Nanobody substitutions against a glutaredoxin domain-containing protein

The target is a glutaredoxin domain-containing protein from unclassified Caudoviricetes: MKALIYSKQLCNYCVKAKALLEERGVSFELVDCTFSTELTKEMMNRSGQKTFPQIFLDGVHIGGCDDLVALDQSGGLIAG

The starting binder is a nanobody, numbered sequentially along its chain: QVQLAETGGGLVQPGGARTLSCAASESISDFKRMGWYRQAPGKPRELVAEINSNGYEYYGDSLKGRFTISRDNAANTVNLQMNNLAPEDTALYYCNALRRVRGYLKLYWGQGTQVTVSS

A model of the two together, with the target as the first chain:
């Protein structure tokens, strides 16, 4: 399972989401949108959302940090 | 337990059209999102289209303008209209759904339906 996370600096939910992925041993790619209007636009187009973070697992849009936590509670995060 | 059943696959001539349907065993009105993915032999699974509870649609980059996703809450289905099919569209097509259940999210996959575009 590989994650893609759209993130930015000084974002507490982004920190929480990354920490959860690390704790579960889920490999992830981080897209840092802090100083990029273009990457922020990419995130909004792909997710239909305007907030950070936005998380994808194997190309499936899960949502933000609260959605990742909710998925984890059902055992949906699998190492590797 | 949500079951997802894909139908509508089969053999199609190039340039043809086909509609895939994904039926859910429970009401889809509360699903966070449903989507269609495909996997051709020797390739990774890729996004075809997805639709969320707000009706937002997102399409894979290689499919612009040829495929349309829609949802029918009364029928508990998500449909994929595929037009102008080409051999490159030959793949096993999967439905998936992300559903909130009692404060949890759970991801469900269908078994897949084969679409084969032959010359």
């Amino acid at each position: 399972m590989k994650a893609l996370i759209y993130s930015k600096q000084l974002c507490n939910y982004c920190v929480k989401a990354k920490a959860l992925l690390e704790e579960r041993g889920v490999s992830f790619e981080l897209v840092d949108c802090t100083f990029s209007t273009e990457l922020t636009k990419e995130m909004m187009n792909r997710s239909g959302q305007k907030t950070f973070p936005q998380i994808f697992l194997d190309g499936v849009h899960i949502g933000g940090c609260d959605d990742l936590v909710a998925l984890d509670q059902s055992g949906g995060l699998i190492a590797g | 337990q949500v079951q997802l059943a894909e139908t509508g696959g089969g053999l199609v001539q190039p340039g043809g059209a086909r509609t895939l349907s994904c039926a859910a065993s429970e009401s889809i009105s509360d699903f966070k999102r449903m989507g269609w993915y495909r996997q051709a032999p020797g390739k990774p699974r890729e996004l075809v289209a997805e639709i969320n509870s707000n009706g937002y649609e997102y399409y894979g980059d290689s499919l612009k303008g040829r495929f349309t996703i829609s949802r029918d809450n009364a029928a508990n289905t998500v449909n994929l209209q595929m037009n102008n099919l080409a051999p490159e569209d030959t793949a096993l097509y999967y439905c998936n759904a992300l559903r909130r259940v009692r404060g949890y999210l759970k991801l469900y996959w269908g078994q897949g339906t084969q679409v084969t575009v032959s010359s």

All structures and outcomes here are computed rather than measured, and real binding may differ.

1. With Y104A in CDR3, is the binder predicted to become less sticky toward the target? Yes, less sticky. The tyrosine rests against Q73 and S74 in a target helix, whereas alanine only grazes these residues and A70. A methyl group probably covers too little of the helix surface. The starting sequence remains the working design.

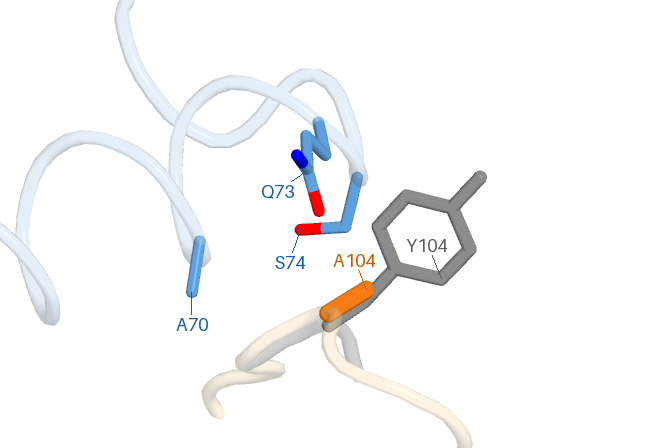
Y104A beside target A70, Q73 and S74, with the old side chain gray, the new one orange and target residues blue. Here and below, any dashes link polar atoms that lie close in one sampled model; the text follows the consensus of the predictions, so the two can differ.

2. How is the CDR3 substitution L105V expected to alter the interaction with the target? It is greatly diminished. The leucine nestles among target D67, A70 and L71, while its backbone hydrogen-bonds to the A70 backbone and to S74. With valine, the binder can no longer be placed reliably. A shorter side chain that branches close to the backbone may fill this spot poorly and disturb those bonds. L105 stays.

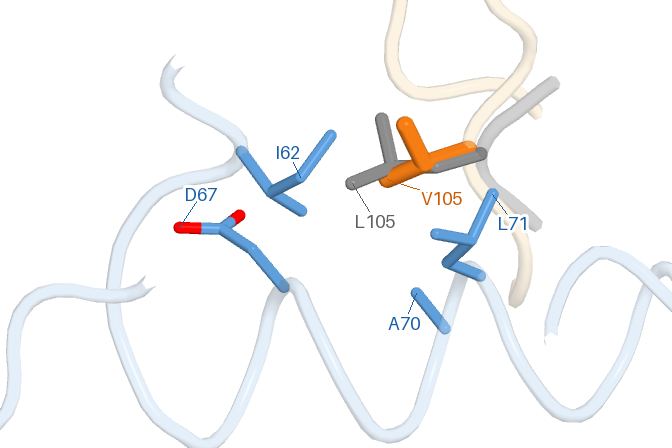
L105V with target I62, D67, A70 and L71.

3. How does N52D in CDR2 alter the way the binder is modelled to recognise the target? Recognition worsens sharply. The asparagine only brushes target S47 and Q49, yet the aspartate variant has no dependable binding position. Such faint contacts do not explain the loss. Since the two side chains are similar in shape, the negative charge is a plausible cause. The substitution is dropped.

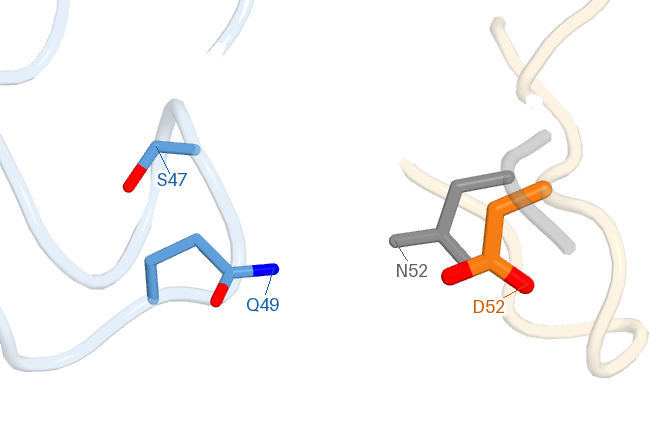
N52D near target S47 and Q49.

4. Is N52G in CDR2, together with L105N in CDR3, predicted to be beneficial, detrimental or neutral? Strongly detrimental. Glycine removes the side chain near target S47 and Q49, and asparagine puts a polar amide where leucine meets target A70 and L71. The arrangement of the complex becomes uncertain. Losing leucine's nonpolar contact could be enough, but the two effects cannot be separated. Neither substitution is kept.

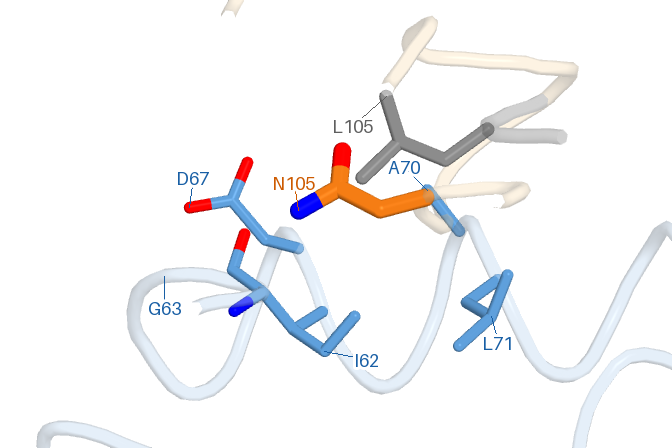
L105N, with the variant laid onto the earlier design's pose, among target I62, G63, D67, A70 and L71.

5. Does K32Y in CDR1 make the binder less sticky in the prediction? Yes, much less sticky. The lysine lies against target D67 and forms a salt bridge with it. Tyrosine replaces that flexible, positive side chain with a bulky neutral ring, and no convincing complex emerges. Both the missing charge and the new shape may contribute. The working design keeps K32.

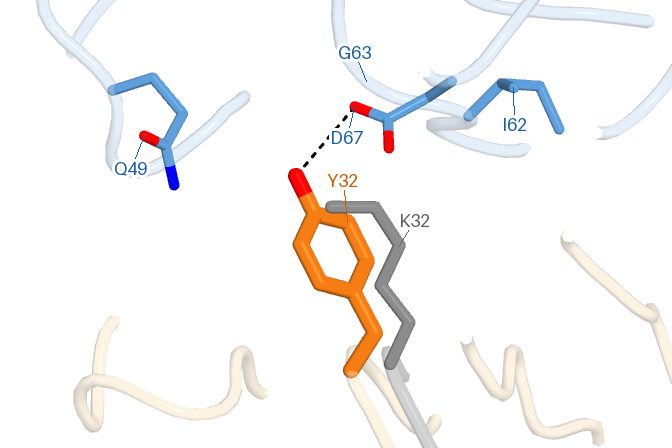
K32Y with target Q49, I62, G63 and D67.

6. What is K32R, at the same CDR1 position, expected to do to the interaction? It greatly diminishes it. Arginine could in principle preserve the salt bridge to target D67, but the binder's placement is again unreliable. Positive charge alone therefore seems insufficient. Lysine's slim chain and compact tip may fit where neither a broad guanidinium group nor an aromatic ring does. K32 is retained.

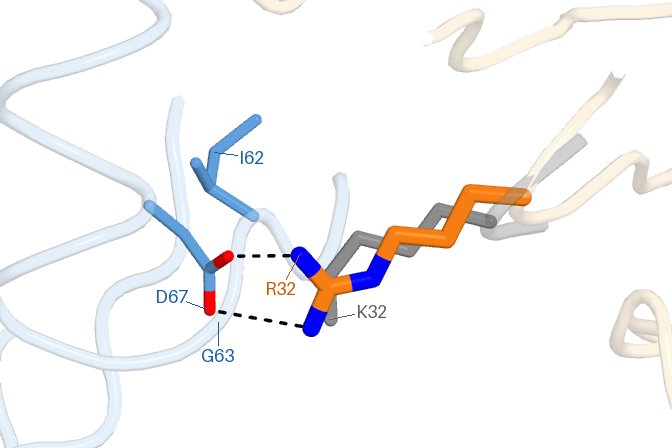
K32R with target I62, G63 and D67.

7. How do G103N and L105Y, both in CDR3, change predicted recognition? Recognition becomes far worse. The glycine makes only glancing contact with target A70 and Q73, while the leucine sits firmly on the same helix. With both replaced, there is no trustworthy binding position. Tyrosine may be too large for the leucine's site, or asparagine may restrict a loop shape that glycine allows. Both are discarded.

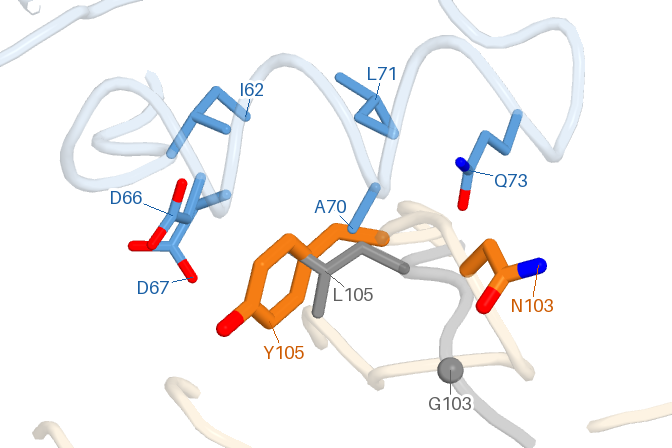
G103N and L105Y, laid onto the earlier design's pose, with target I62, D66, D67, A70, L71 and Q73.

8. Is L98K in CDR3 computed to be beneficial, detrimental or neutral? About neutral. Leucine leans on I62 in a target strand, while lysine instead hydrogen-bonds to the target H61 backbone, and the binder shifts. Binder Y37 gains a bond to that backbone too, and binder Y58 reaches target S47 and G48. However, binder K32 and R33 stop resting on target D67 and H61, respectively, and binder Y56 loses its bond to the target N45 backbone. The gains and losses appear to cancel, and L98 stays.

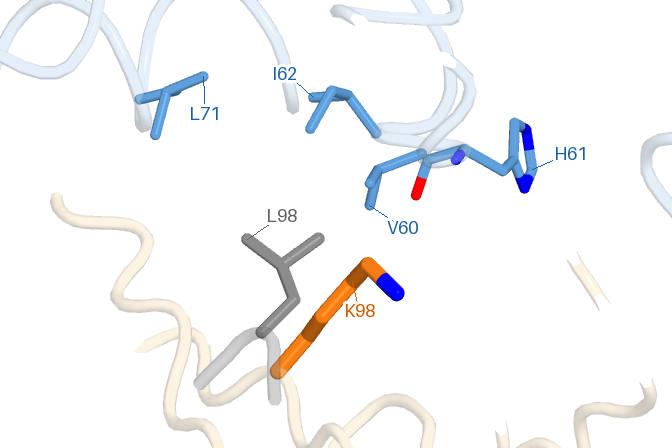
L98K with target V60, H61, I62 and L71.

9. With L107Y in CDR3, should we expect a less sticky binder? Yes, the prediction is less sticky. The leucine lies just within reach of target V60 and L71, and with tyrosine the binding position is uncertain. The light original contact says little about why, though a larger ring with a polar tip may be hard to accommodate beside these nonpolar residues. The working design is unchanged.

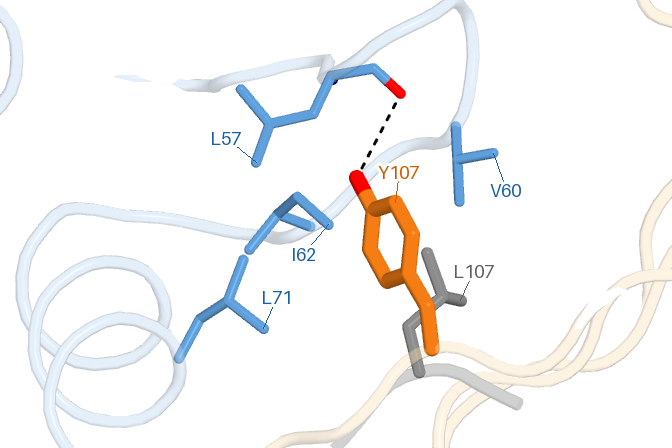
L107Y near target L57, V60, I62 and L71.

10. How does N52K in CDR2 alter the modelled interaction? The interaction is enhanced. Where asparagine only skims target S47 and Q49, lysine hydrogen-bonds to the S47 backbone and to target H61, and also lies along H61. Binder R33 gains contact with target V60, while binder K32 loses its close fit against target D67 but keeps the salt bridge. Lysine's reach and hydrogen-bond-donating tip probably suit this site, consistent with the poor result for short, negative aspartate. N52K joins the working design.

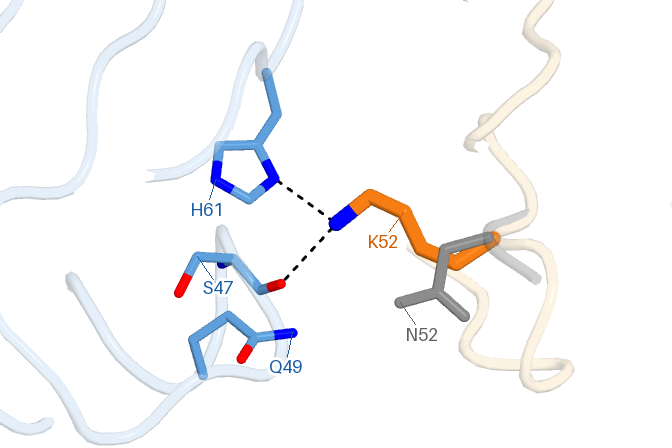
N52K with target S47, Q49 and H61.

11. What happens to predicted recognition with N96T and L105T, both in CDR3? It worsens greatly. N96 has only a faint contact with target V60, whereas L105 holds the target helix around A70. The double variant cannot be positioned with any certainty. Threonine is short and branched like valine, which makes position 105 the likelier cause, although N96T is not tested alone. Neither is carried forward.

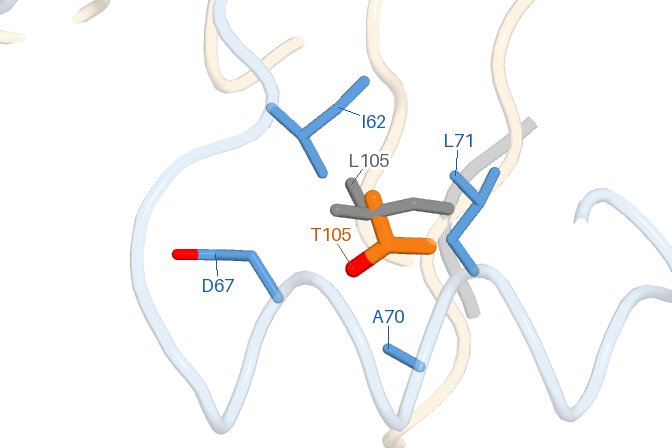
L105T with target I62, D67, A70 and L71.

12. Are M34S in CDR1 and Y104L in CDR3 together expected to be beneficial, detrimental or neutral? Beneficial. Neither methionine nor serine at 34 makes a lasting target contact. At 104, tyrosine by now rests only on target Q73, and leucine keeps that contact, while binder K32 settles back against target D67. Set beside the alanine result, this suggests that 104 needs some bulk but not a ring. The gain cannot be assigned to either substitution, and both enter the working design.

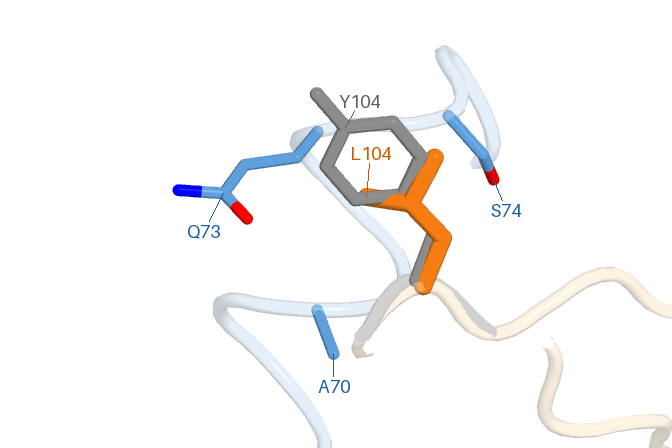
Y104L beside target A70, Q73 and S74.

13. Does Y56I in CDR2 leave the modelled binder less sticky? Yes, less sticky. The tyrosine hydrogen-bonds to the target N45 backbone and covers target G48, while isoleucine keeps no stable contact. Binder K106 picks up target S74, but binder K32 loses its hold on target D67, salt bridge included, and binder K52 no longer lies along target H61. Tyrosine's length and hydroxyl seem to steady more than its own corner of the interface. Y56 stays.

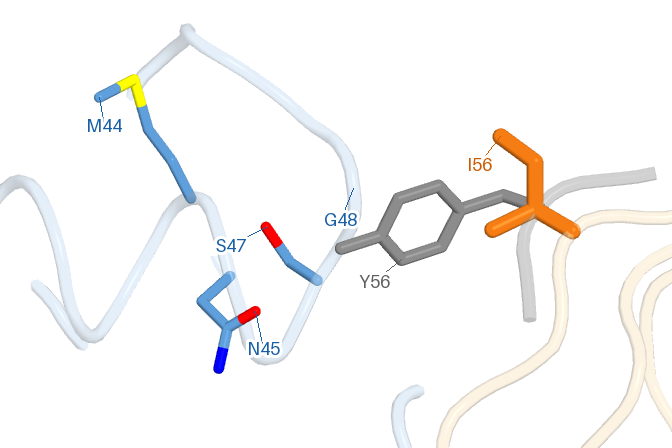
Y56I with target M44, N45, S47 and G48.

14. What effect is L98M in CDR3 predicted to have on the interaction? The interaction is diminished. Methionine meets target I62 just as leucine does. Binder K106 and L107 gain contacts with target S74 and I62, respectively, while binder R33 loses its contact with target H61. These changes do not clearly account for the decline, but keeping a nonpolar contact with I62 is evidently no guarantee. The working design retains L98.

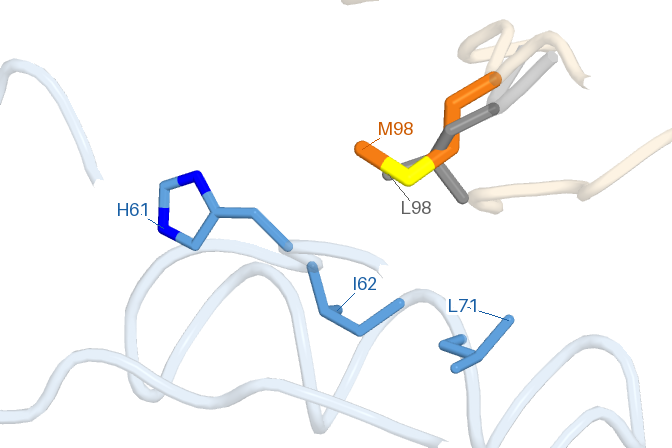
L98M with target H61, I62 and L71.

15. How does R33N in CDR1 alter computed recognition of the target? Recognition improves. Arginine lies across target V60 and H61, whereas the shorter asparagine hydrogen-bonds to the H61 backbone. Binder Y56 gains contact with target S47 and binder L107 with target V60, although binder K52 gives up its bond to the S47 backbone. A compact amide may match the exposed backbone of this strand better than a long, charged side chain. R33N is carried forward.

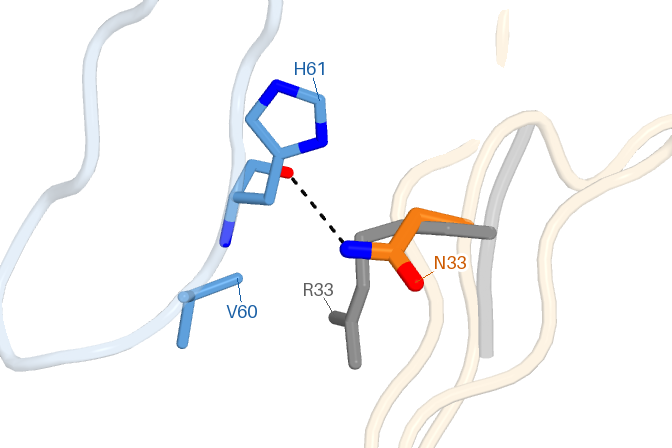
R33N with target V60 and H61.

16. Is the pairing of K52H in CDR2 with G103F in CDR3 predicted to be beneficial, detrimental or neutral? Roughly neutral. Histidine sits against target S47 and H61 but lacks lysine's hydrogen bond to H61. Phenylalanine, like glycine, scarcely meets target A70 and Q73. Binder K32 gains a bond to the target I62 backbone, and binder L107 loses its contact with target V60. Each substitution may be harmless, or one may offset the other. Neither is kept.

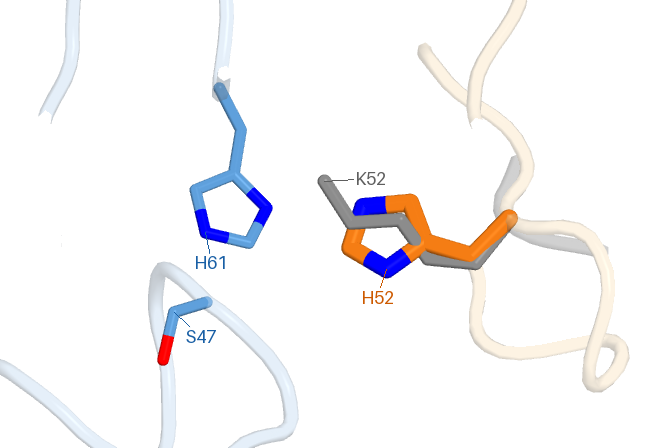
K52H with target S47 and H61.

The best design overall is the one reached in trial 15, carrying R33N, M34S, N52K and Y104L. It is predicted to bind far better than the starting nanobody, and its interface is modelled with confidence.

Its sequence is: QVQLAETGGGLVQPGGARTLSCAASESISDFKNSGWYRQAPGKPRELVAEIKSNGYEYYGDSLKGRFTISRDNAANTVNLQMNNLAPEDTALYYCNALRRVRGLLKLYWGQGTQVTVSS

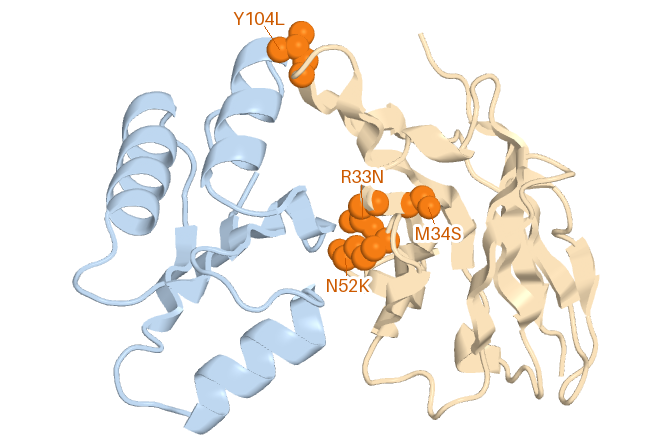
The final complex, with the target pale blue, the binder pale orange and side chains that differ from the start as orange spheres.

On the target helix spanning D67 to S74, the predictions favor leucine at binder position 105, with its side chain against the helix and its backbone bonded to target A70 and S74. They also favor a sizeable side chain such as leucine at 104, against target Q73. Target D67 pairs with binder K32 and R100, and position 32 appears to need lysine in particular.

Along the target strand from V60 to I62, the favored arrangement combines nonpolar cover with hydrogen bonds. Binder Y37, L107 and W109 cover V60, and binder L98 meets I62. Binder N33 bonds to the H61 backbone, and binder K52 reaches its side chain. Next to the strand, the binder's framework R45 bonds to the target D58 backbone.

Around target N45 to G48, the predictions favor tyrosine at binder position 56, providing both ring contact and hydrogen bonds to N45. Binder Y58 rests on target N45 and R46, and binder E50 forms a salt bridge with R46, though neither binder position is varied in these trials.

The predictions argue against replacing L105, although only valine is tested there alone. They also disfavor arginine or tyrosine at 32, aspartate at 52, isoleucine at 56, methionine at 98, alanine at 104 and tyrosine at 107. Even conservative substitutions can be costly in these models, so the shape and reach of a side chain deserve as much attention as its chemical class.